# Fitting an antibody to a bacteriocin immunity protein

How does an antibody grip a surface where oily and charged side chains sit shoulder to shoulder? This largely helical site on a bacteriocin immunity protein from Streptococcus cuniculipharyngis mixes leucines and a valine with arginines, acids and small polar groups. Covering the oily parts pays, but burying the polar ones without a partner costs energy.

All structures and outcomes here are computed, and no affinity has been measured.

The target, possibly one domain of the protein: MCLTIDKEDKLMTEQENIRQVLADPKVQAKPKLSQLFSVALTRLDTEQASQVMPSLMYDISLYLTLNHYTAPKSVLDFAQTYQKTYHQARGIGSALRMLAQSLTSLK

The starting antibody Fv: VH: QVQLVQSGGEVKKPGASVKVSCKASGYDFDNGTFSWVRQAPGQGLEWMGWIIILDNRTKYAQKVQGRVSMTIDTHTSTANMELRSLRSDDTAVYYCAKKEIPVKVTRTPTSKFVWGQGTTVTVSS VL: DVVMTQSPLSLPVTLGQPASISCRSSQSLLDSYGSNRLSWFQQRPGQSPRRLIYKASYRDSGVPDRFSGSGSGTDFTLKISRVEAEDVGVYYCMQTFNGPYTFGGGTKVEIK

Predicted starting complex, target first:
Amino acid sequence: MCLTIDKEDKLMTEQENIRQVLADPKVQAKPKLSQLFSVALTRLDTEQASQVMPSLMYDISLYLTLNHYTAPKSVLDFAQTYQKTYHQARGIGSALRMLAQSLTSLK
Amino acid sequence: QVQLVQSGGEVKKPGASVKVSCKASGYDFDNGTFSWVRQAPGQGLEWMGWIIILDNRTKYAQKVQGRVSMTIDTHTSTANMELRSLRSDDTAVYYCAKKEIPVKVTRTPTSKFVWGQGTTVTVSS
Amino acid sequence: DVVMTQSPLSLPVTLGQPASISCRSSQSLLDSYGSNRLSWFQQRPGQSPRRLIYKASYRDSGVPDRFSGSGSGTDFTLKISRVEAEDVGVYYCMQTFNGPYTFGGGTKVEIK
């Protein structure tokens, strides 16, 4: 599953990408991950992406750190898609950058 | 769908507290927000706050900040709003409203926005 | 807080004629996706409010097509193309761009 770009190279909205992650059975099987993304989806209805997405990216980074940088592919792809756009703290960005480099190395 | 049934009207004295309940039925009580809105007699609508069902995150209007608590009981599918230190200008009809946020990637991403019937709270000396 | 200003406060209309209600916000309600975080609500006498329009221009389910919303940024309009007797009530705009969410003061629609 790839959560990057639609067939015309247009970016999907944050809501569309979050729904794709929530559709992943591996995410559905992990209640903490499912809750992180469901809360973000709900918040995006009532708050701006610039307020919601840094919080979600922080929570994903924390999850990755606590889970040996292991998560369903849909979550990893999501994190890679938004890493640069919504990087608010160096700690969050560092964890996601390490993950991105590791994924690139595993060719 | 979702139907919201609120607790009955109440008469309170200044300084007391009131708790208004809002029971959801008809569909899963698993995501979205509950909002509380009040309407003083002859006046317009005033937003009091919301609570996110899944994580109990709240946001309150400044006018009631410090006097209001909103909670969710998932076992009974009930949202509660407590307003403390009541004043005569808290006399109003109190509404709950639920907005569901569909999780599925969908052909019709329609959120439902449903209101309770209202609960009259009268604060009189 | 985002201030929402509605006009007119009272709108007497003739049955079958159009009605137009204005709502202005103290700041832009346009989000980063190009959506305006503005809703319109109808409250008939003695009833709970009901949402008519969300994101400035999308009709909610079950809302007659004589209701339409338009506008962007700070200026928004609700139109009723042909007013019917059941349209009597008070209409509110509400912004959902920033908490605390705020309502306009309301526009009372009455039949002349």

Residues are numbered sequentially along each chain, without an antibody numbering scheme. At each step a script makes swaps in the baseline, the best design so far.

## Step 1: Heavy-chain valine 103 to glutamine and valine 105 to proline

Both positions lie in CDR-H3. Val103 rests against target Leu22, while Val105 only grazes target Arg19.

The predicted interface is far more stable, and this design becomes the baseline. Gln103 hydrogen-bonds to target Ser38, and Pro105 lies against target Arg19, Gln20 and Ala23. A polar anchor and a stiffer loop plausibly outweigh two losses: heavy-chain Leu54 leaves target Ser38, and light-chain Tyr33 drops its bond to the backbone of target Glu14. Neither swap can claim the gain alone.

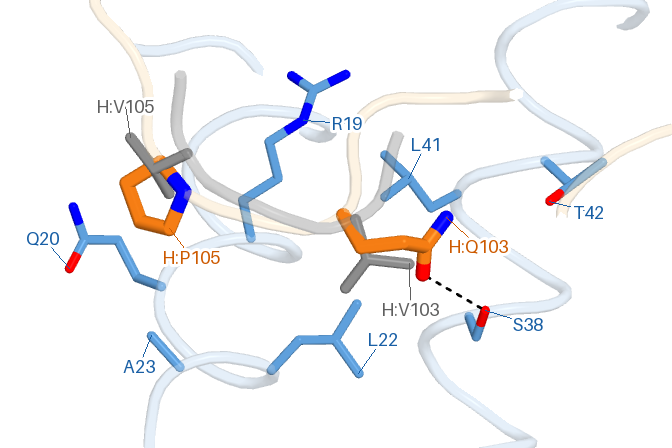
Heavy-chain valine 103 to glutamine and valine 105 to proline, with old side chains gray, new ones orange and target residues, including Arg19, Leu22 and Ser38, blue. These views use one predicted model apiece and draw its polar contacts as dashes; the text counts only contacts that most of the models share.

## Step 2: Heavy-chain aspartate 55 to leucine, light-chain tyrosine 33 to phenylalanine

Asp55 in CDR-H2 touches target Val39. Tyr33 in CDR-L1 covers target Thr13, Glu14 and Gln15 and hydrogen-bonds to Glu14.

Predicted affinity falls far below the baseline's. Leu55 adds contact with target Arg43, and Phe33 with target Leu44 and Ala49, but the Glu14 bond is gone. Heavy-chain Ile52 also loses target Thr42 and Arg43, and heavy-chain Arg57 loses Arg43. The extra oily contact probably cannot repay a missing hydrogen bond and an unsettled CDR-H2.

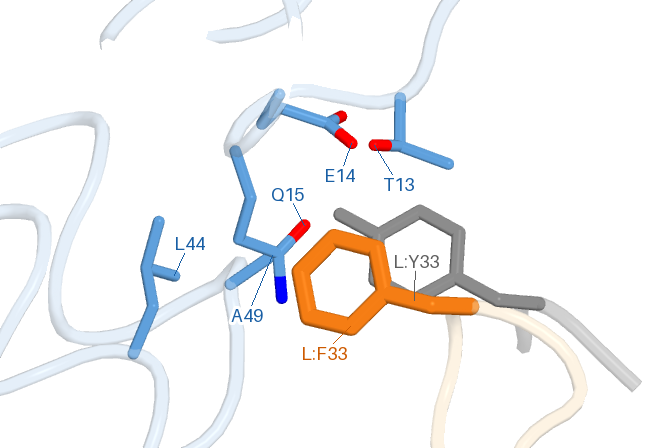
Light-chain tyrosine 33 to phenylalanine, with target Thr13, Glu14, Gln15, Leu44 and Ala49.

## Step 3: Heavy-chain glutamine 103 to serine and lysine 104 to threonine

Gln103 bonds to target Ser38, and its neighbor Lys104 brushes target Arg19.

The computed effect on binding is strongly unfavorable. Ser103 makes only glancing contacts, Thr104 stays marginal, and heavy-chain Pro105 slips off target Gln20, although heavy-chain Leu54 regains target Ser38. Serine is polar but likely too short to replace glutamine's bond.

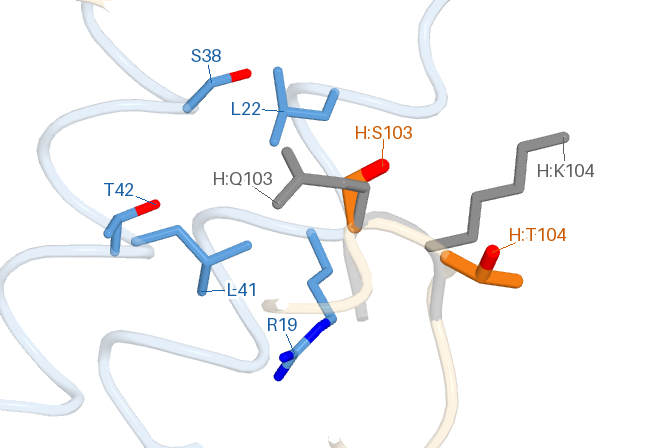
Heavy-chain glutamine 103 to serine and lysine 104 to threonine, with target Arg19, Leu22 and Ser38.

## Step 4: Heavy-chain glycine 32 to glutamine and aspartate 55 to tyrosine

Gly32 in CDR-H1 just reaches target Thr42, and Asp55 sits against target Val39.

The interface is predicted to be much less stable. No reliable pose emerges, so there are no new contacts to read. Both swaps add bulk near the same target helix, and crowding is one possible cause.

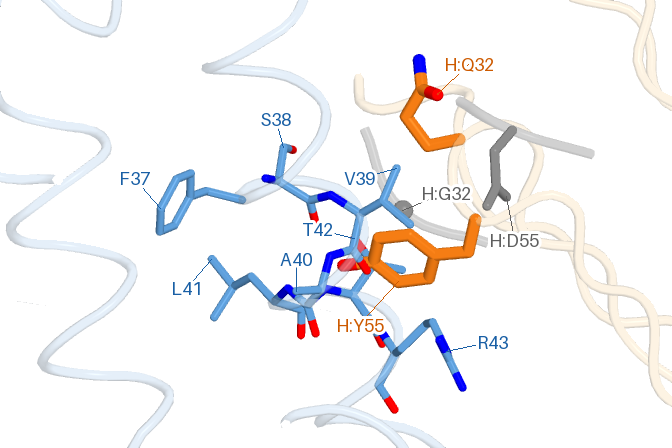
Heavy-chain glycine 32 to glutamine and aspartate 55 to tyrosine, laid onto the baseline pose near target Val39, Thr42 and Arg43.

## Step 5: Heavy-chain isoleucine 101 to valine and proline 105 to alanine

In CDR-H3, Ile101 nestles against target Leu41, Thr42 and Asp45, while Pro105 spans target Arg19, Gln20 and Ala23.

Modelled affinity stands below the baseline's. Val101 keeps the same partners, but Ala105 only skims Arg19. Both swaps trim away surface, which probably costs more than heavy-chain Lys104 recovers through a new bond from its backbone to Arg19.

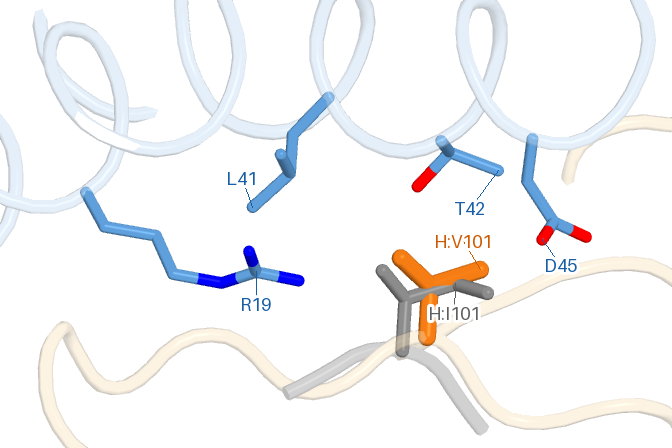
Heavy-chain isoleucine 101 to valine, with target Arg19, Leu41, Thr42 and Asp45.

## Step 6: Light-chain serine 35 to asparagine and tyrosine 101 to tryptophan

Ser35 in CDR-L1 has no lasting contact with the target. Tyr101 in CDR-L3 leans on target Thr46 and hydrogen-bonds to its backbone.

The predicted effect on binding is roughly nil, so the baseline stays. Asn35 is similarly disengaged, and Trp101 keeps the packing without the bond. Its broader ring may make up the difference.

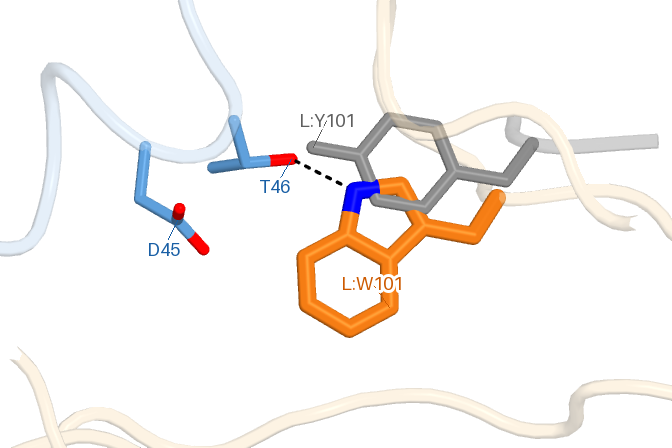
Light-chain tyrosine 101 to tryptophan, with target Asp45 and Thr46.

## Step 7: Heavy-chain aspartate 55 to isoleucine, light-chain phenylalanine 97 to glutamine

Asp55 contacts target Val39, and Phe97 in CDR-L3 uses its backbone to hydrogen-bond to target Gln48.

The modelled interface is less stable. Ile55 still meets Val39, and heavy-chain Arg57 gains a salt bridge to target Glu47, but Gln97 hardly reaches Gln48. The phenyl ring may have held the backbone in bonding position, though losing the charge at heavy-chain 55 could also matter.

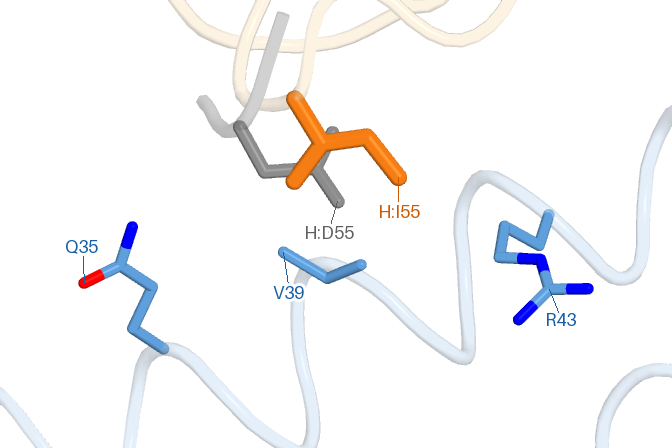
Heavy-chain aspartate 55 to isoleucine, with target Gln35, Val39 and Arg43.

## Step 8: Heavy-chain leucine 54 to asparagine and proline 105 to valine

Leu54 in CDR-H2 presses on target Val39. Pro105 covers target Arg19, Gln20 and Ala23.

Expected affinity drops below the baseline's. Asn54 trades Val39 for packing against target Gln35 and a bond to it from the antibody backbone. Val105 misses Ala23. Giving up two nonpolar contacts is the likely cost, and like alanine, valine covers less of this helix than proline does.

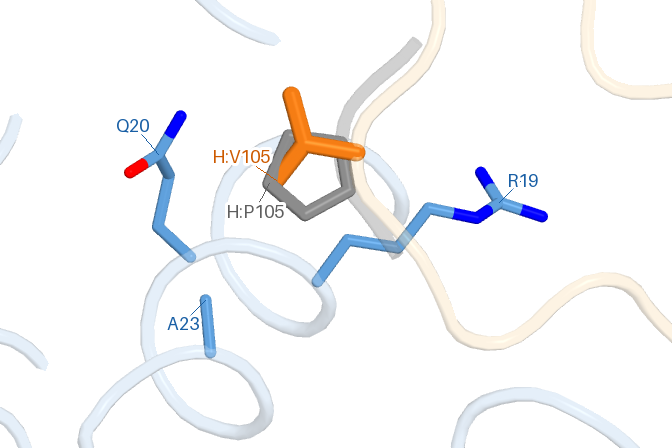
Heavy-chain proline 105 to valine, with target Arg19, Gln20 and Ala23.

## Step 9: Heavy-chain lysine 104 to glutamate, light-chain tyrosine 33 to asparagine

Lys104 is at the fringe of target Arg19. Tyr33 lies across target Thr13 to Gln15, bonded to Glu14.

The computed effect on binding is about neutral, and the baseline is kept. Glu104 forms no salt bridge with Arg19, and heavy-chain Leu54 picks up target Ser38. Asn33 covers only Thr13 but preserves the Glu14 bond. Set beside the phenylalanine variant, this suggests that a hydrogen-bond donor matters more here than a ring.

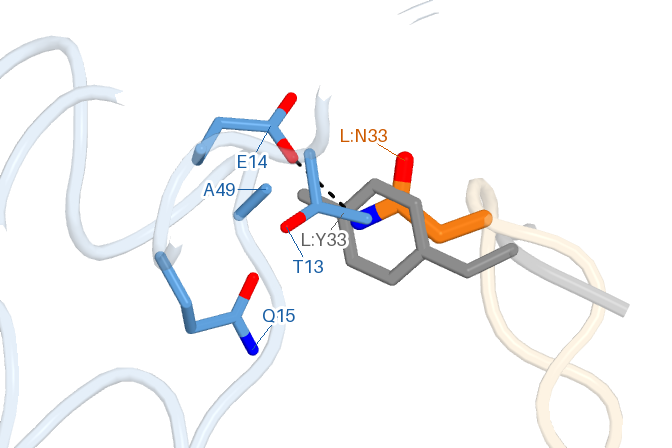
Light-chain tyrosine 33 to asparagine, with target Thr13, Glu14, Gln15 and Ala49.

## Step 10: Heavy-chain proline 102 to leucine and proline 109 to arginine

Both CDR-H3 prolines meet target Arg19, Pro102 through a hydrogen bond from its backbone and Pro109 by packing.

The predicted interface is far less stable. Leu102 retains the bond, but Arg109 finds no steady partner. Heavy-chain Leu54 gains target Ser38, while heavy-chain Pro105 loses target Gln20 and Ala23 and heavy-chain Trp50 loses target Thr46. Removing two prolines may loosen the loop, and the new arginine may be repelled by Arg19.

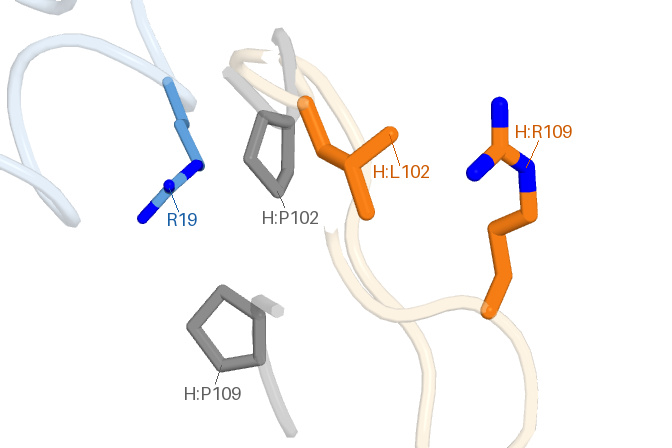
Heavy-chain proline 102 to leucine and proline 109 to arginine, with target Arg19.

## Step 11: Heavy-chain leucine 54 to isoleucine, light-chain arginine 37 to tyrosine

Leu54 rests on target Val39. Arg37 in CDR-L1 hydrogen-bonds to the backbone of target Leu44 and Asp45.

Computed affinity lands far below the baseline's, and the complex cannot be placed with confidence. Arginine is well suited to the carbonyls exposed near a helix end, and tyrosine offers neither its charge nor its spread of donors. That makes it the likelier cause, though isoleucine's different branching could contribute.

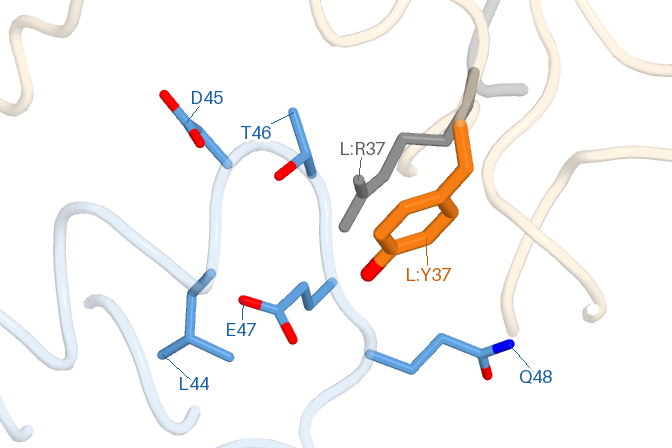
Light-chain arginine 37 to tyrosine, with target Leu44 through Gln48.

## Step 12: Heavy-chain proline 102 to asparagine and glutamine 103 to tyrosine

The backbone of Pro102 bonds to target Arg19, and Gln103 bonds to target Ser38.

The modelled effect on binding is unfavorable. Asn102 keeps its bond. Tyr103 gives up the Ser38 bond but packs against target Leu22, Ser38 and Leu41 and bonds to target Thr42, while heavy-chain Leu54 also reaches Ser38. These richer contacts do not explain the decline, which may reflect lost proline rigidity.

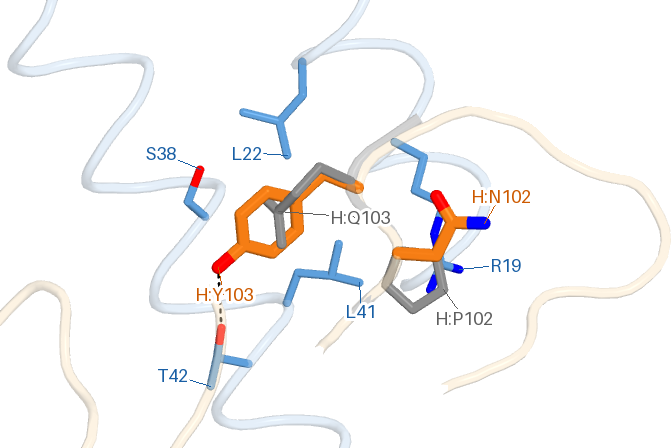
Heavy-chain proline 102 to asparagine and glutamine 103 to tyrosine, with target Arg19, Leu22, Ser38, Leu41 and Thr42.

## Step 13: Heavy-chain isoleucine 52 to valine and proline 102 to alanine

Ile52 in CDR-H2 bridges target Thr42 and Arg43, while Pro102 bonds through its backbone to target Arg19.

The interface is expected to be much less stable. The shorter Val52 loses Arg43, Ala102 keeps its bond, and heavy-chain Leu54 adds target Ser38. Thinner packing may contribute. Every replacement at 102 preserves the bond yet appears in a lower-ranked design, hinting that proline's job is to shape the loop.

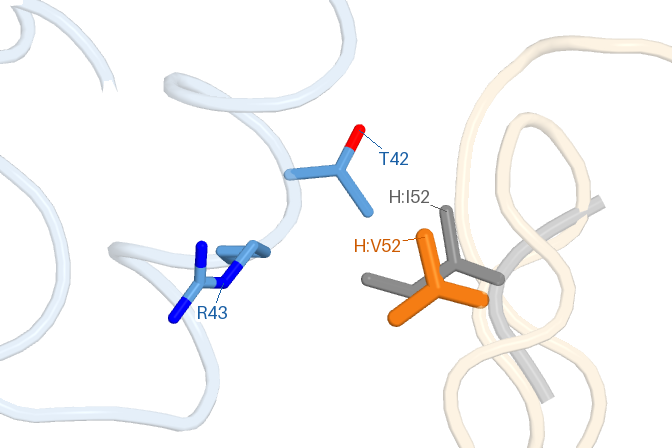
Heavy-chain isoleucine 52 to valine, with target Thr42 and Arg43.

## Step 14: Heavy-chain arginine 57 to tyrosine and isoleucine 101 to asparagine

Arg57 in CDR-H2 lies against target Arg43 despite their shared charge. Ile101 contacts target Leu41, Thr42 and Asp45.

Predicted affinity sinks far below the baseline's, with no dependable pose. An amide in isoleucine's place could be buried without a bonding partner, but the loss of Arg57 may matter as well.

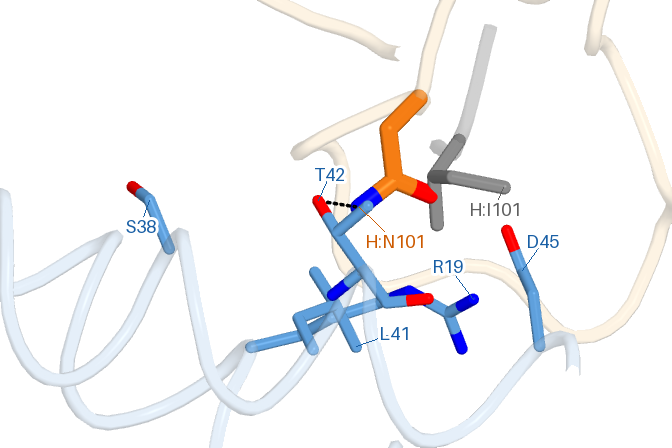
Heavy-chain isoleucine 101 to asparagine, with target Leu41, Thr42 and Asp45.

## Step 15: Heavy-chain leucine 54 to threonine and arginine 57 to tryptophan

Leu54 covers target Val39, and Arg57 runs alongside target Arg43.

The computed effect on binding is sharply unfavorable, and again the pose is uncertain. Threonine offers less nonpolar surface, and tryptophan may be too bulky. Neither aromatic replacement for Arg57 comes with a gain, so the apparent charge clash may be less harmful than it looks.

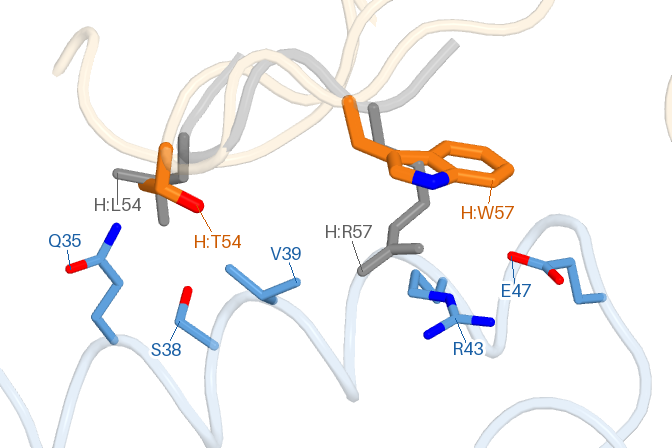
Heavy-chain leucine 54 to threonine and arginine 57 to tryptophan, with target Val39, Arg43 and Glu47.

## Step 16: Light-chain tyrosine 33 to asparagine and tyrosine 101 to tryptophan

Tyr33 covers target Thr13 to Gln15 and bonds to Glu14. Tyr101 packs against target Thr46 and bonds to its backbone.

The predicted interface is more stable, and this pair joins the baseline. Asn33 keeps Thr13 and the Glu14 bond, while Trp101 keeps only the Thr46 packing. Each swap appeared earlier in a neutral pair, and the contacts do not explain the gain. The two may cooperate, or their earlier partners may have masked a benefit.

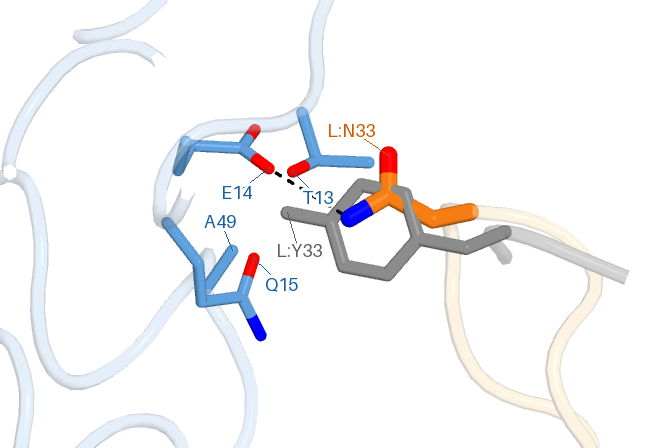
Light-chain tyrosine 33 to asparagine, beside target Thr13, Glu14, Gln15 and Ala49.

## The resulting design

The best design carries heavy-chain Gln103 and Pro105 with light-chain Asn33 and Trp101. It is predicted to bind far better than the start, with moderate confidence in the modelled interface.

Its sequence: VH: QVQLVQSGGEVKKPGASVKVSCKASGYDFDNGTFSWVRQAPGQGLEWMGWIIILDNRTKYAQKVQGRVSMTIDTHTSTANMELRSLRSDDTAVYYCAKKEIPQKPTRTPTSKFVWGQGTTVTVSS VL: DVVMTQSPLSLPVTLGQPASISCRSSQSLLDSNGSNRLSWFQQRPGQSPRRLIYKASYRDSGVPDRFSGSGSGTDFTLKISRVEAEDVGVYYCMQTFNGPWTFGGGTKVEIK

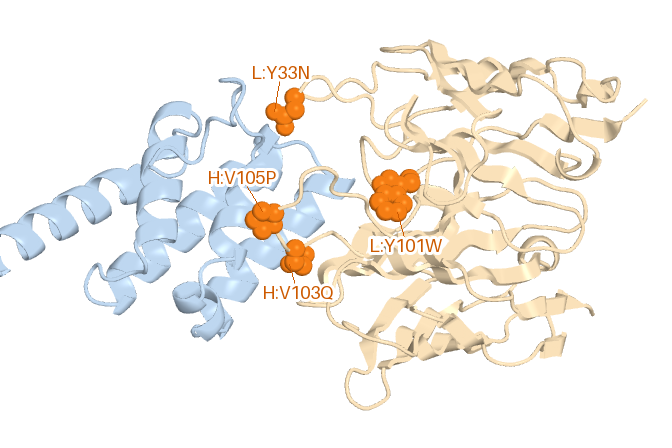
The final complex, with the target pale blue, the antibody pale orange and side chains that differ from the start as orange spheres.

## What this target wants

Because the swaps come in pairs, each preference is an inference. On the heavy chain, the predictions favor aliphatic side chains against the target helix from Val39 to Asp45: Ile52, Leu54 and Ile101, with Lys99 forming a salt bridge to target Asp45. They also favor a glutamine at 103 to reach target Ser38, and prolines at 102, 105 and 109 around target Arg19.

On the light chain, they favor a hydrogen-bond donor at 33 for target Glu14, Arg37 for the backbone of target Leu44 and Asp45, and Phe97 beside target Gln48. An aromatic ring at 101 suits target Thr46, with tryptophan doing best alongside Asn33.

The predictions argue against shrinking the heavy-chain aliphatic residues or making them polar, removing the CDR-H3 prolines, and putting hydrophobic or aromatic groups in place of heavy-chain Asp55 and Arg57. Here, a swap that adds contacts is no assurance of better predicted binding.